The binder covers a largely helical surface of a bacterial DinB-like domain-containing protein, where nonpolar side chains lie among charged ones, and reaches onto neighbouring strands and loops. It is a 73-residue minibinder with two helices and an acidic tail ending in aromatic residues. All structures and binding effects described here, however plausible, are computed predictions rather than measurements.

Target sequence: MEAHLPTSFIRHPGLSGPFGALMDEYARAAEELCGVVERFDPARFVAERASSNPSTVSPHAICVHVCGAAHRYAHYICKARGVDFVERYELEPSRLGSPQDVRGLLAEAIMFTEATVEPLVRATEEEVQAISFTVRWGPRYDPEMLLEHAVCHLLRHRRQLERW

Starting binder: MDDWDEDDQEFREELLNLRIQRIARMLANASSEEALEKLMKYFKKREERRQAILDHFLNGDDDDDDDDDFFKF

Predicted starting complex, target first:
């Protein structure tokens, strides 16, 4: 096994059921985002544009946000499950110096996510919904919805990077 | 300019297509009428909840606020 390169995001066989389907979608979204990111030359990757949001001033800033958020969502699932979590996870920006660093960092977050949802694979729909929570803008989420949110987040930012 | 960004329309279509493909895959694995009915009820129940996710990403959440206060328990 190659130890110095990120593993493929797509896994066979993966987890079963809805969590497995969502993890497959997450992996696919991550692969697509990395493909877009890895085409940036170094100067364009760090070049800033005017923006009111610090997370969107450059492709580098977007990628720091994306990788950090992927870890935060996994920690939120841990919080919902009542297991160890980091309340305010932040990715150290120095860990992401070039477009090629994104793949490994995102792989870490996705592997963590899979480990976090694996215990829920055999849970009933009722058991998963029982650990639901209210998000700050009103709706109730459960861990399945949170994982779907994470997938949508990757898709949104991949499209943002494609338009750069 | 349009009131509405063409990229937002394409994103909505992408999310819908992923949903359809997920449903089709799980339905293709249903082995009986009873399993199919249970699966359809599951999707309907989840779809009512999933609208909240779509609303979050499609209703002008410009700053993508995945910040520290995402969840309160």
């Amino acid at each position: 096994m190659e130890a110095h390169l990120p593993t493929s995001f797509i896994r066979h066989p993966g987890l079963s059921g809805p969590f497995g389907a969502l993890m497959d979608e997450y992996a696919r979204a991550a692969e697509e985002l990395c493909g877009v990111v890895e085409r940036f030359d170094p100067a364009r990757f760090v070049a800033e544009r005017a923006s009111s949001n610090p997370s969107t001033v450059s492709p580098h800033a977007i990628c720091v946000h994306v990788c950090g958020a992927a870890h935060r969502y996994a920690h939120y699932i841990c919080k919902a499950r009542g297991v160890d979590f980091v309340e305010r996870y932040e990715l150290e920006p120095s860990r992401l110096g070039s477009p090629q660093d994104v793949r490994g960092l995102l792989a870490e977050a996705i592997m963590f996510t899979e480990a976090t949802v694996e215990p829920l694979v055999r849970a009933t729909e009722e058991e998963v919904q029982a650990i639901s929570f209210t998000v700050r803008w009103g709706p109730r989420y459960d861990p399945e919805m949170l994982l779907e949110h994470a997938v949508c987040h990757l898709l949104r930012h991949r499209r943002q990077l494609e338009r750069w | 300019m349009d009131d509405w960004d063409e990229d937002d329309q394409e994103f909505r279509e992408e999310l819908l297509n992923l949903r359809i493909q997920r449903i089709a895959r799980m339905l293709a694995n249903a082995s009986s009428e009873e399993a199919l009915e249970k699966l359809m009820k599951y999707f309907k129940k989840r779809e009512e909840r999933r609208q909240a996710i779509l609303d979050h990403f499609l209703n002008g959440d410009d700053d993508d606020d995945d910040d520290d206060d995402f969840f309160k328990f």

Every mutation is in the binder, and each candidate is built on and compared with the running best, initially the starting sequence.

With aspartate 66 to threonine and phenylalanine 73 to glutamine, the binder likely ranks above the starting design. In the tail, Asp66 only grazes target His65, whereas threonine rests against target Tyr73. Gln73 gives up phenylalanine's contact with target Lys79, while binder Lys72 gains backbone hydrogen bonding with target Thr134. Better seating of the tail may explain the gain, and both mutations are kept.

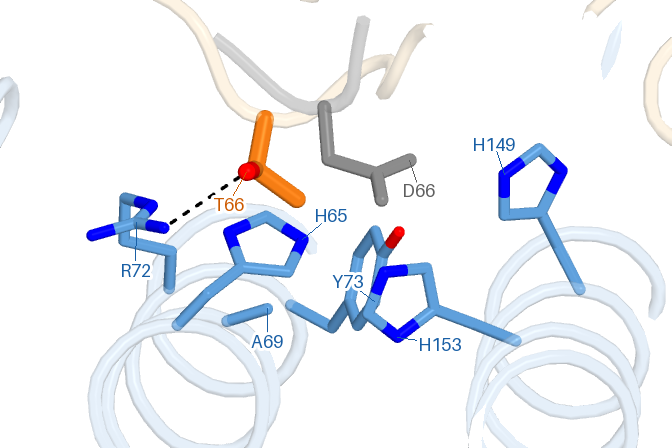
Aspartate 66 to threonine near target His65 and Tyr73, with the old side chain gray, the new one orange and target residues blue. These views use one predicted model apiece and draw its polar contacts as dashes; the text follows the consensus of the predictions, so the two can differ.

Together, glutamate 14 to aspartate, histidine 56 to asparagine and phenylalanine 57 to histidine push predicted binding sharply downward, leaving no reliably modelled complex. Glu14 normally pairs with target Arg158 and Arg159, while the two second-helix rings cover target Trp137, His149 and Cys152. Shorter or more polar replacements may serve these sites poorly.

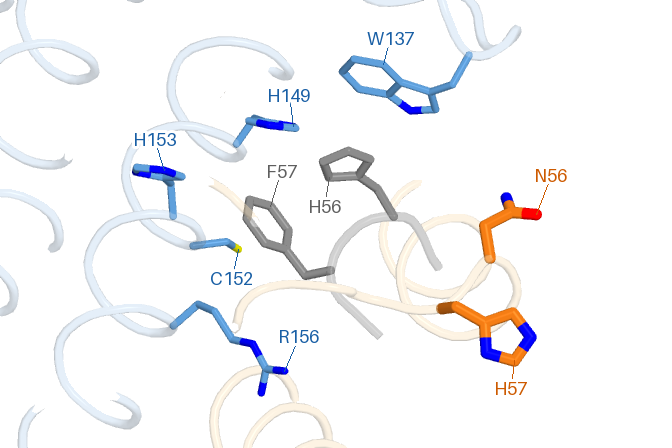
Histidine 56 to asparagine and phenylalanine 57 to histidine, overlaid on the earlier pose near target Trp137, His149 and Cys152.

The variant with lysine 45 to isoleucine and phenylalanine 70 to arginine is predicted to be far less able to bind, and its placement is uncertain. Lys45 is peripheral, but Phe70 nestles among target Tyr73, Tyr76, Val135, Trp137 and Leu146. Placing a charge in that hydrophobic pocket is the likelier cause.

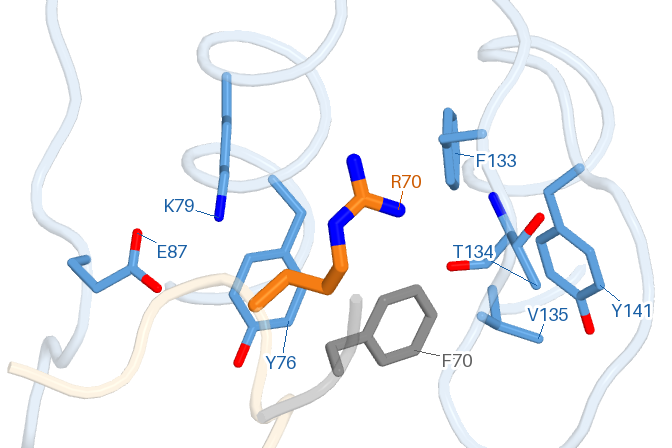
Phenylalanine 70 to arginine, overlaid on the earlier pose near target Tyr76, Val135 and Tyr141.

With phenylalanine 11 to glutamate, aspartate 64 to asparagine and phenylalanine 71 to tyrosine, the binder likely ranks far below the running best. No dependable arrangement emerges. The mutations add polarity where Phe11 meets target Leu155 and Phe71 meets target Tyr76 and Phe133, and neutralize Asp64, which hydrogen-bonds to target His65 and His153. Any of these could be responsible.

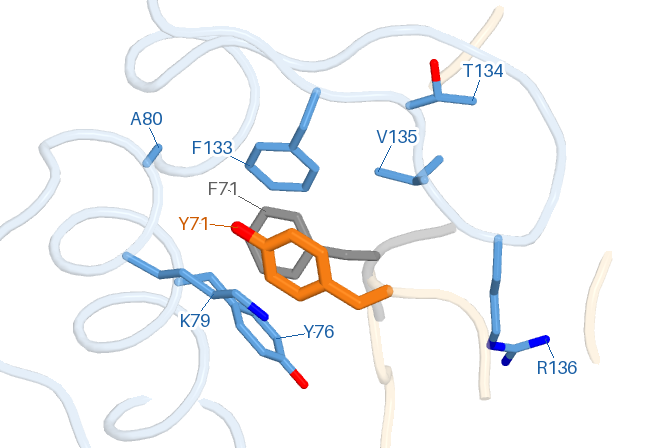
Phenylalanine 71 to tyrosine near target Tyr76, Lys79 and Phe133.

Aspartate 65 to asparagine, phenylalanine 70 to leucine and phenylalanine 71 to isoleucine leave predicted binding essentially where it is. Asn65 gains a hydrogen bond to target Ser55. Leu70 keeps most of the pocket contacts, and Ile71 still meets target Tyr76 and Phe133, suggesting that hydrophobicity matters more here than aromaticity. The set is not retained.

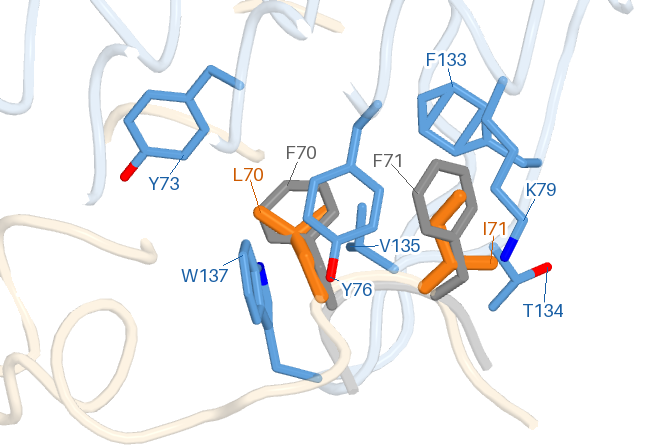
Phenylalanine 70 to leucine and phenylalanine 71 to isoleucine near target Tyr73, Tyr76, Phe133 and Trp137.

Phenylalanine 11 to methionine with aspartate 68 to asparagine is expected to leave the binder less able to bind. In the first helix, Phe11 spans target Leu155, Arg156 and Arg159, but methionine retains only Arg156, perhaps for want of a broad, flat ring. Asn68 also loses aspartate's salt bridge to target Arg88.

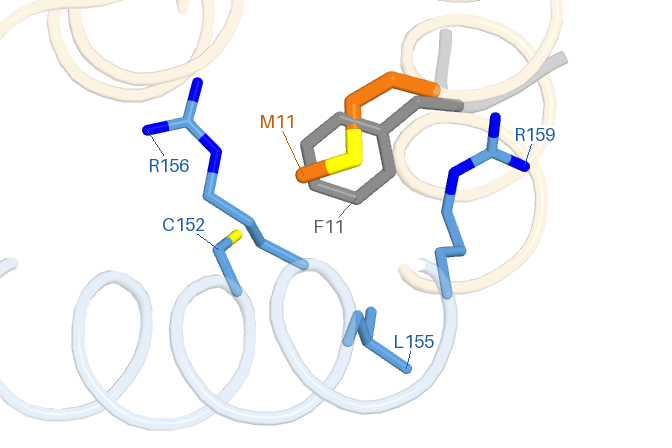
Phenylalanine 11 to methionine near target Leu155, Arg156 and Arg159.

With glutamate 10 to leucine and phenylalanine 57 to glycine, the binder likely falls far below the running best, without a credible docked structure. Leucine cannot reproduce the salt bridges to target Arg159 and Arg163. Glycine removes the side chain covering target His149, Cys152, His153 and Arg156, and may also loosen the helix.

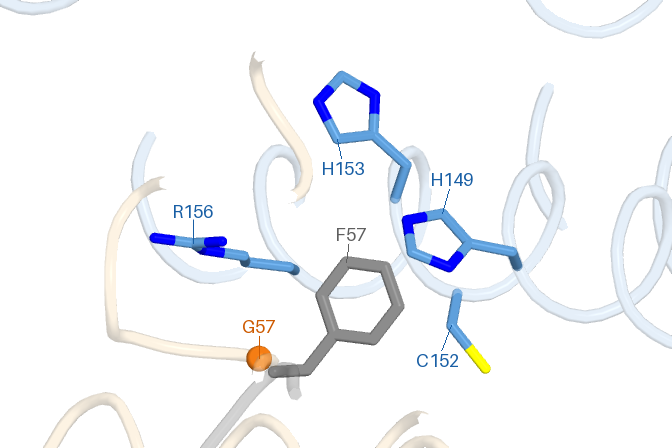
Phenylalanine 57 to glycine near target His149, Cys152, His153 and Arg156.

Combining glutamate 10 to aspartate, aspartate 62 to tyrosine and phenylalanine 71 to glutamate drives predicted binding steeply downward, and the binder's position is unresolved. Asp10 keeps its charge and Asp62 has little contact to lose, so suspicion falls on placing a carboxylate against target Tyr76 and Phe133.

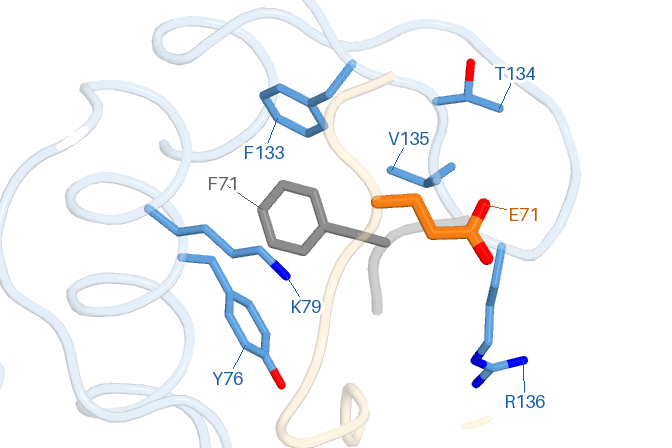
Phenylalanine 71 to glutamate, overlaid on the earlier pose near target Tyr76, Lys79 and Phe133.

The candidate carrying glutamate 10 to arginine, aspartate 63 to alanine and aspartate 67 to glutamate is predicted to bind less well. Arg10 trades salt bridges with target Arg159 and Arg163 for one with target Glu162, and approaches target Arg158, which may repel it. Both tail positions make only glancing contacts before and after.

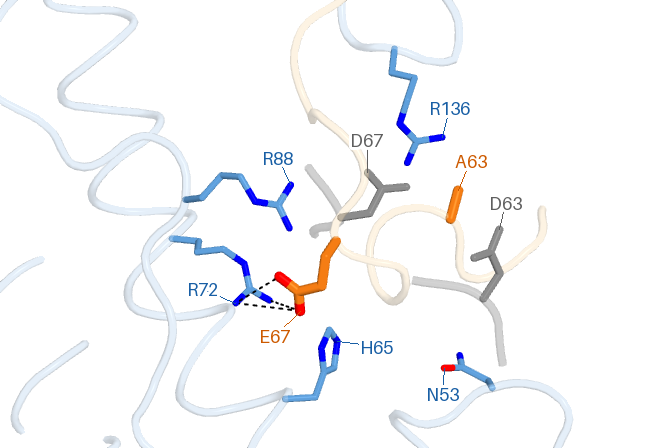
Aspartate 63 to alanine and aspartate 67 to glutamate near target Asn53, His65, Arg72 and Arg136.

With arginine 50 to isoleucine, histidine 56 to valine and aspartate 64 to serine, the binder likely ranks well beneath the running best, and no trustworthy complex is obtained. Arg50 ordinarily lies against target Glu148, His56 against target Trp137 and His149, and Asp64 against target His65 and His153. The smaller replacements may fall short of these partners.

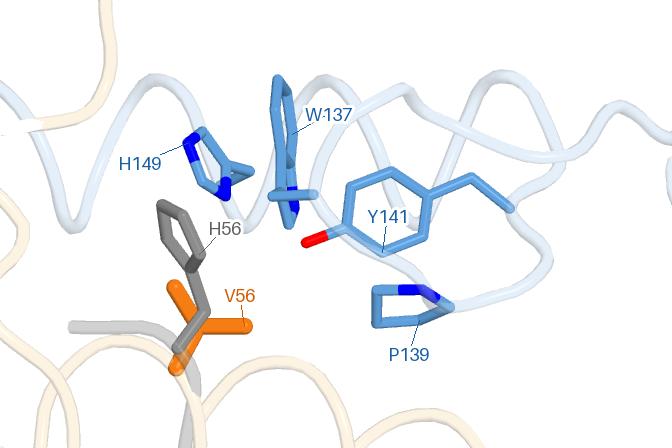
Histidine 56 to valine near target Trp137, Pro139, Tyr141 and His149.

Arginine 25 to lysine, arginine 49 to glycine and aspartate 68 to glycine push predicted binding upward. In the first helix, Lys25 keeps the salt bridge to target Asp24, escapes arginine's proximity to target Arg28, and hydrogen-bonds to the backbone of target Leu15. This may outweigh the salt bridges that positions 49 and 68 surrender, to target Asp142 and Arg88 respectively. All three are carried forward.

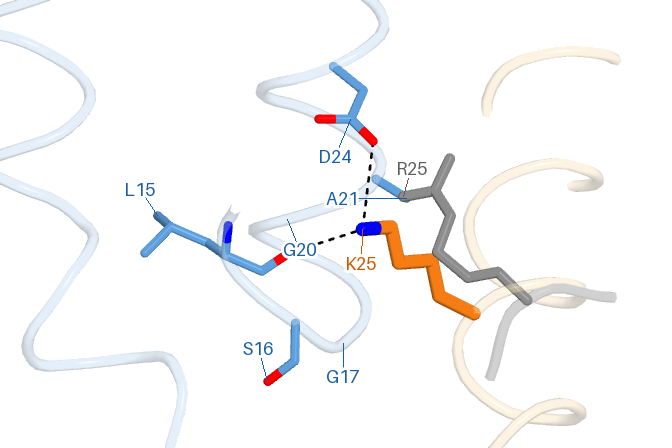
Arginine 25 to lysine near target Leu15, Ala21 and Asp24, with the old binder overlaid on the new pose.

Arginine 22 to lysine with arginine 50 to phenylalanine is expected to leave the binder better able to bind. Lys22 preserves the salt bridges to target Glu144 and Glu148. Arg50 by now has no persistent partner, whereas phenylalanine lies against target Glu148, plausibly covering its aliphatic portion. Both mutations join the running best.

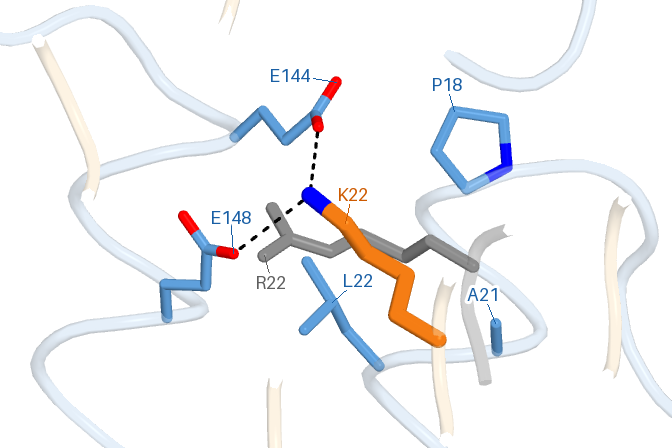
Arginine 22 to lysine near target Ala21, Leu22, Glu144 and Glu148.

With leucine 18 to methionine, phenylalanine 57 to isoleucine and aspartate 65 to asparagine, the binder likely ranks above the running best. The longer Met18 keeps target Glu25 and Val151 and also reaches Leu155. Ile57 covers the same residues as phenylalanine, suggesting that nonpolar bulk suffices, and Asn65 switches its hydrogen bond from target Tyr73 to Ser55. All are retained, though their contributions cannot be separated.

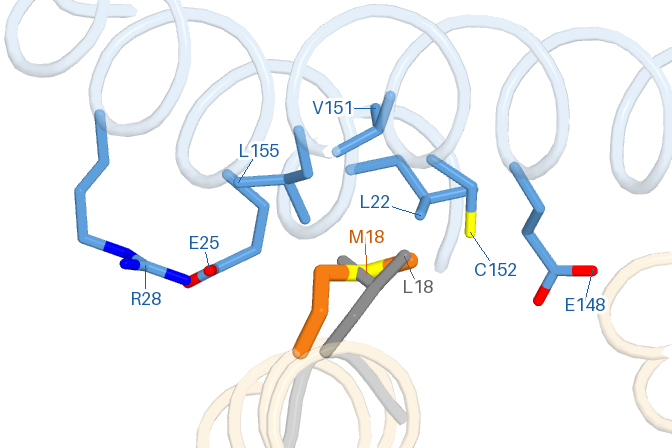
Leucine 18 to methionine near target Glu25, Val151 and Leu155.

Aspartate 3 to glutamate, glutamine 21 to asparagine and glutamine 73 to phenylalanine move predicted binding neither up nor down appreciably. Binder positions 3 and 73 lack lasting contacts in either form. Asn21 stays against target Glu25 and adds a hydrogen bond, without evident benefit. The running best stands.

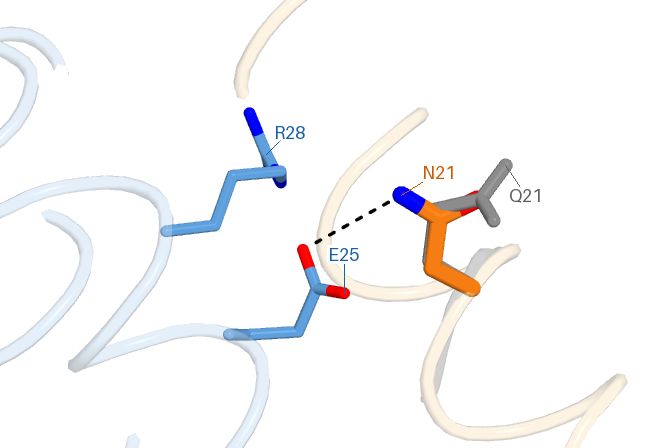
Glutamine 21 to asparagine near target Glu25 and Arg28.

The variant pairing glutamate 14 to aspartate with glutamine 73 to phenylalanine is expected to be less able to bind. Asp14 keeps the salt bridge to target Arg158, and Phe73 merely brushes target Lys79. Since Phe73 also appears in the preceding neutral candidate, the shorter acid is the likelier cause, although its own contacts do not explain the loss.

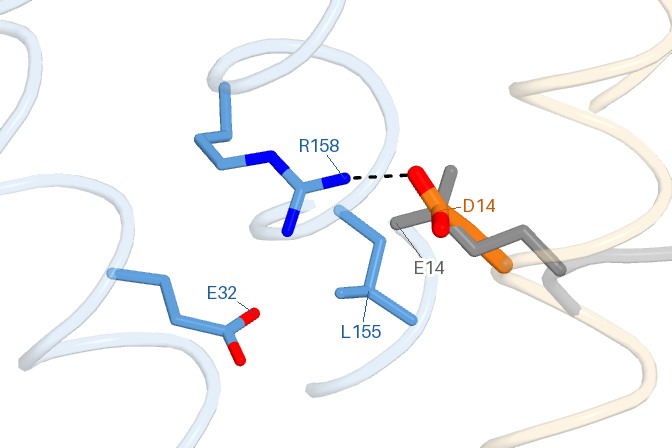
Glutamate 14 to aspartate near target Glu32, Leu155 and Arg158.

With aspartate 3 to glutamate and glutamate 10 to alanine, the binder likely ranks alongside the running best, which is kept. Neither position holds a stable contact before or after. Glu10 has already lost its salt bridges, so its charge appears dispensable in this background.

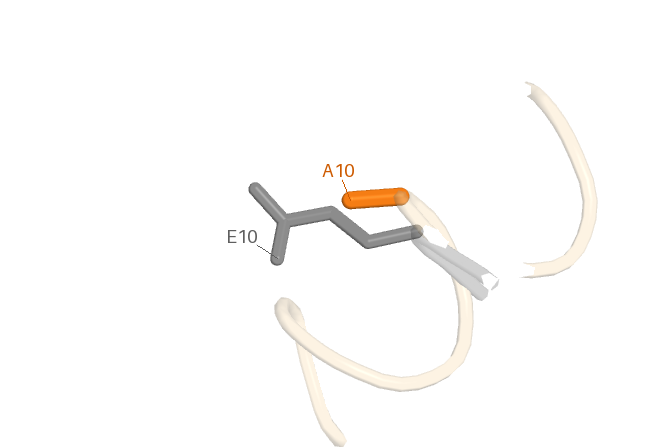
Glutamate 10 to alanine, with no target residue close enough to be drawn.

The best design overall is the candidate that introduces Met18, Ile57 and Asn65. It is predicted to bind far better than the starting design, through a confidently modelled interface.

Final binder: MDDWDEDDQEFREELLNMRIQKIAKMLANASSEEALEKLMKYFKKREEGFQAILDHILNGDDDDNTDGDFFKQ

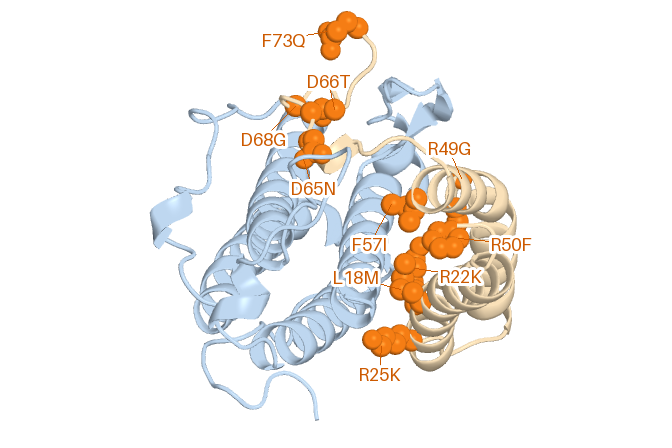
The final complex, with the target pale blue, the binder pale orange and side chains that differ from the start as orange spheres.

For this target, the predictions favor hydrophobic anchors bordered by complementary charges. On the binder's helices, these anchors are Phe11 and Met18 near target Leu155, and Phe50, Ile53 and Ile57 around target Cys152, with His56 against target Trp137. In the tail, positions 70 and 71 suit large nonpolar side chains, aromatic or aliphatic, and Asp64 supplies hydrogen bonds to target histidines. Binder Asp7, Asp8 and Glu14 meet the target's arginines, while Lys22, Lys25 and Arg46 meet its acids. The predictions argue against polar or charged residues at 11, 57, 70 and 71, shrinking 14 or 56, glycine at 57 and arginine at 10. Because every candidate combines mutations, these preferences remain inferences.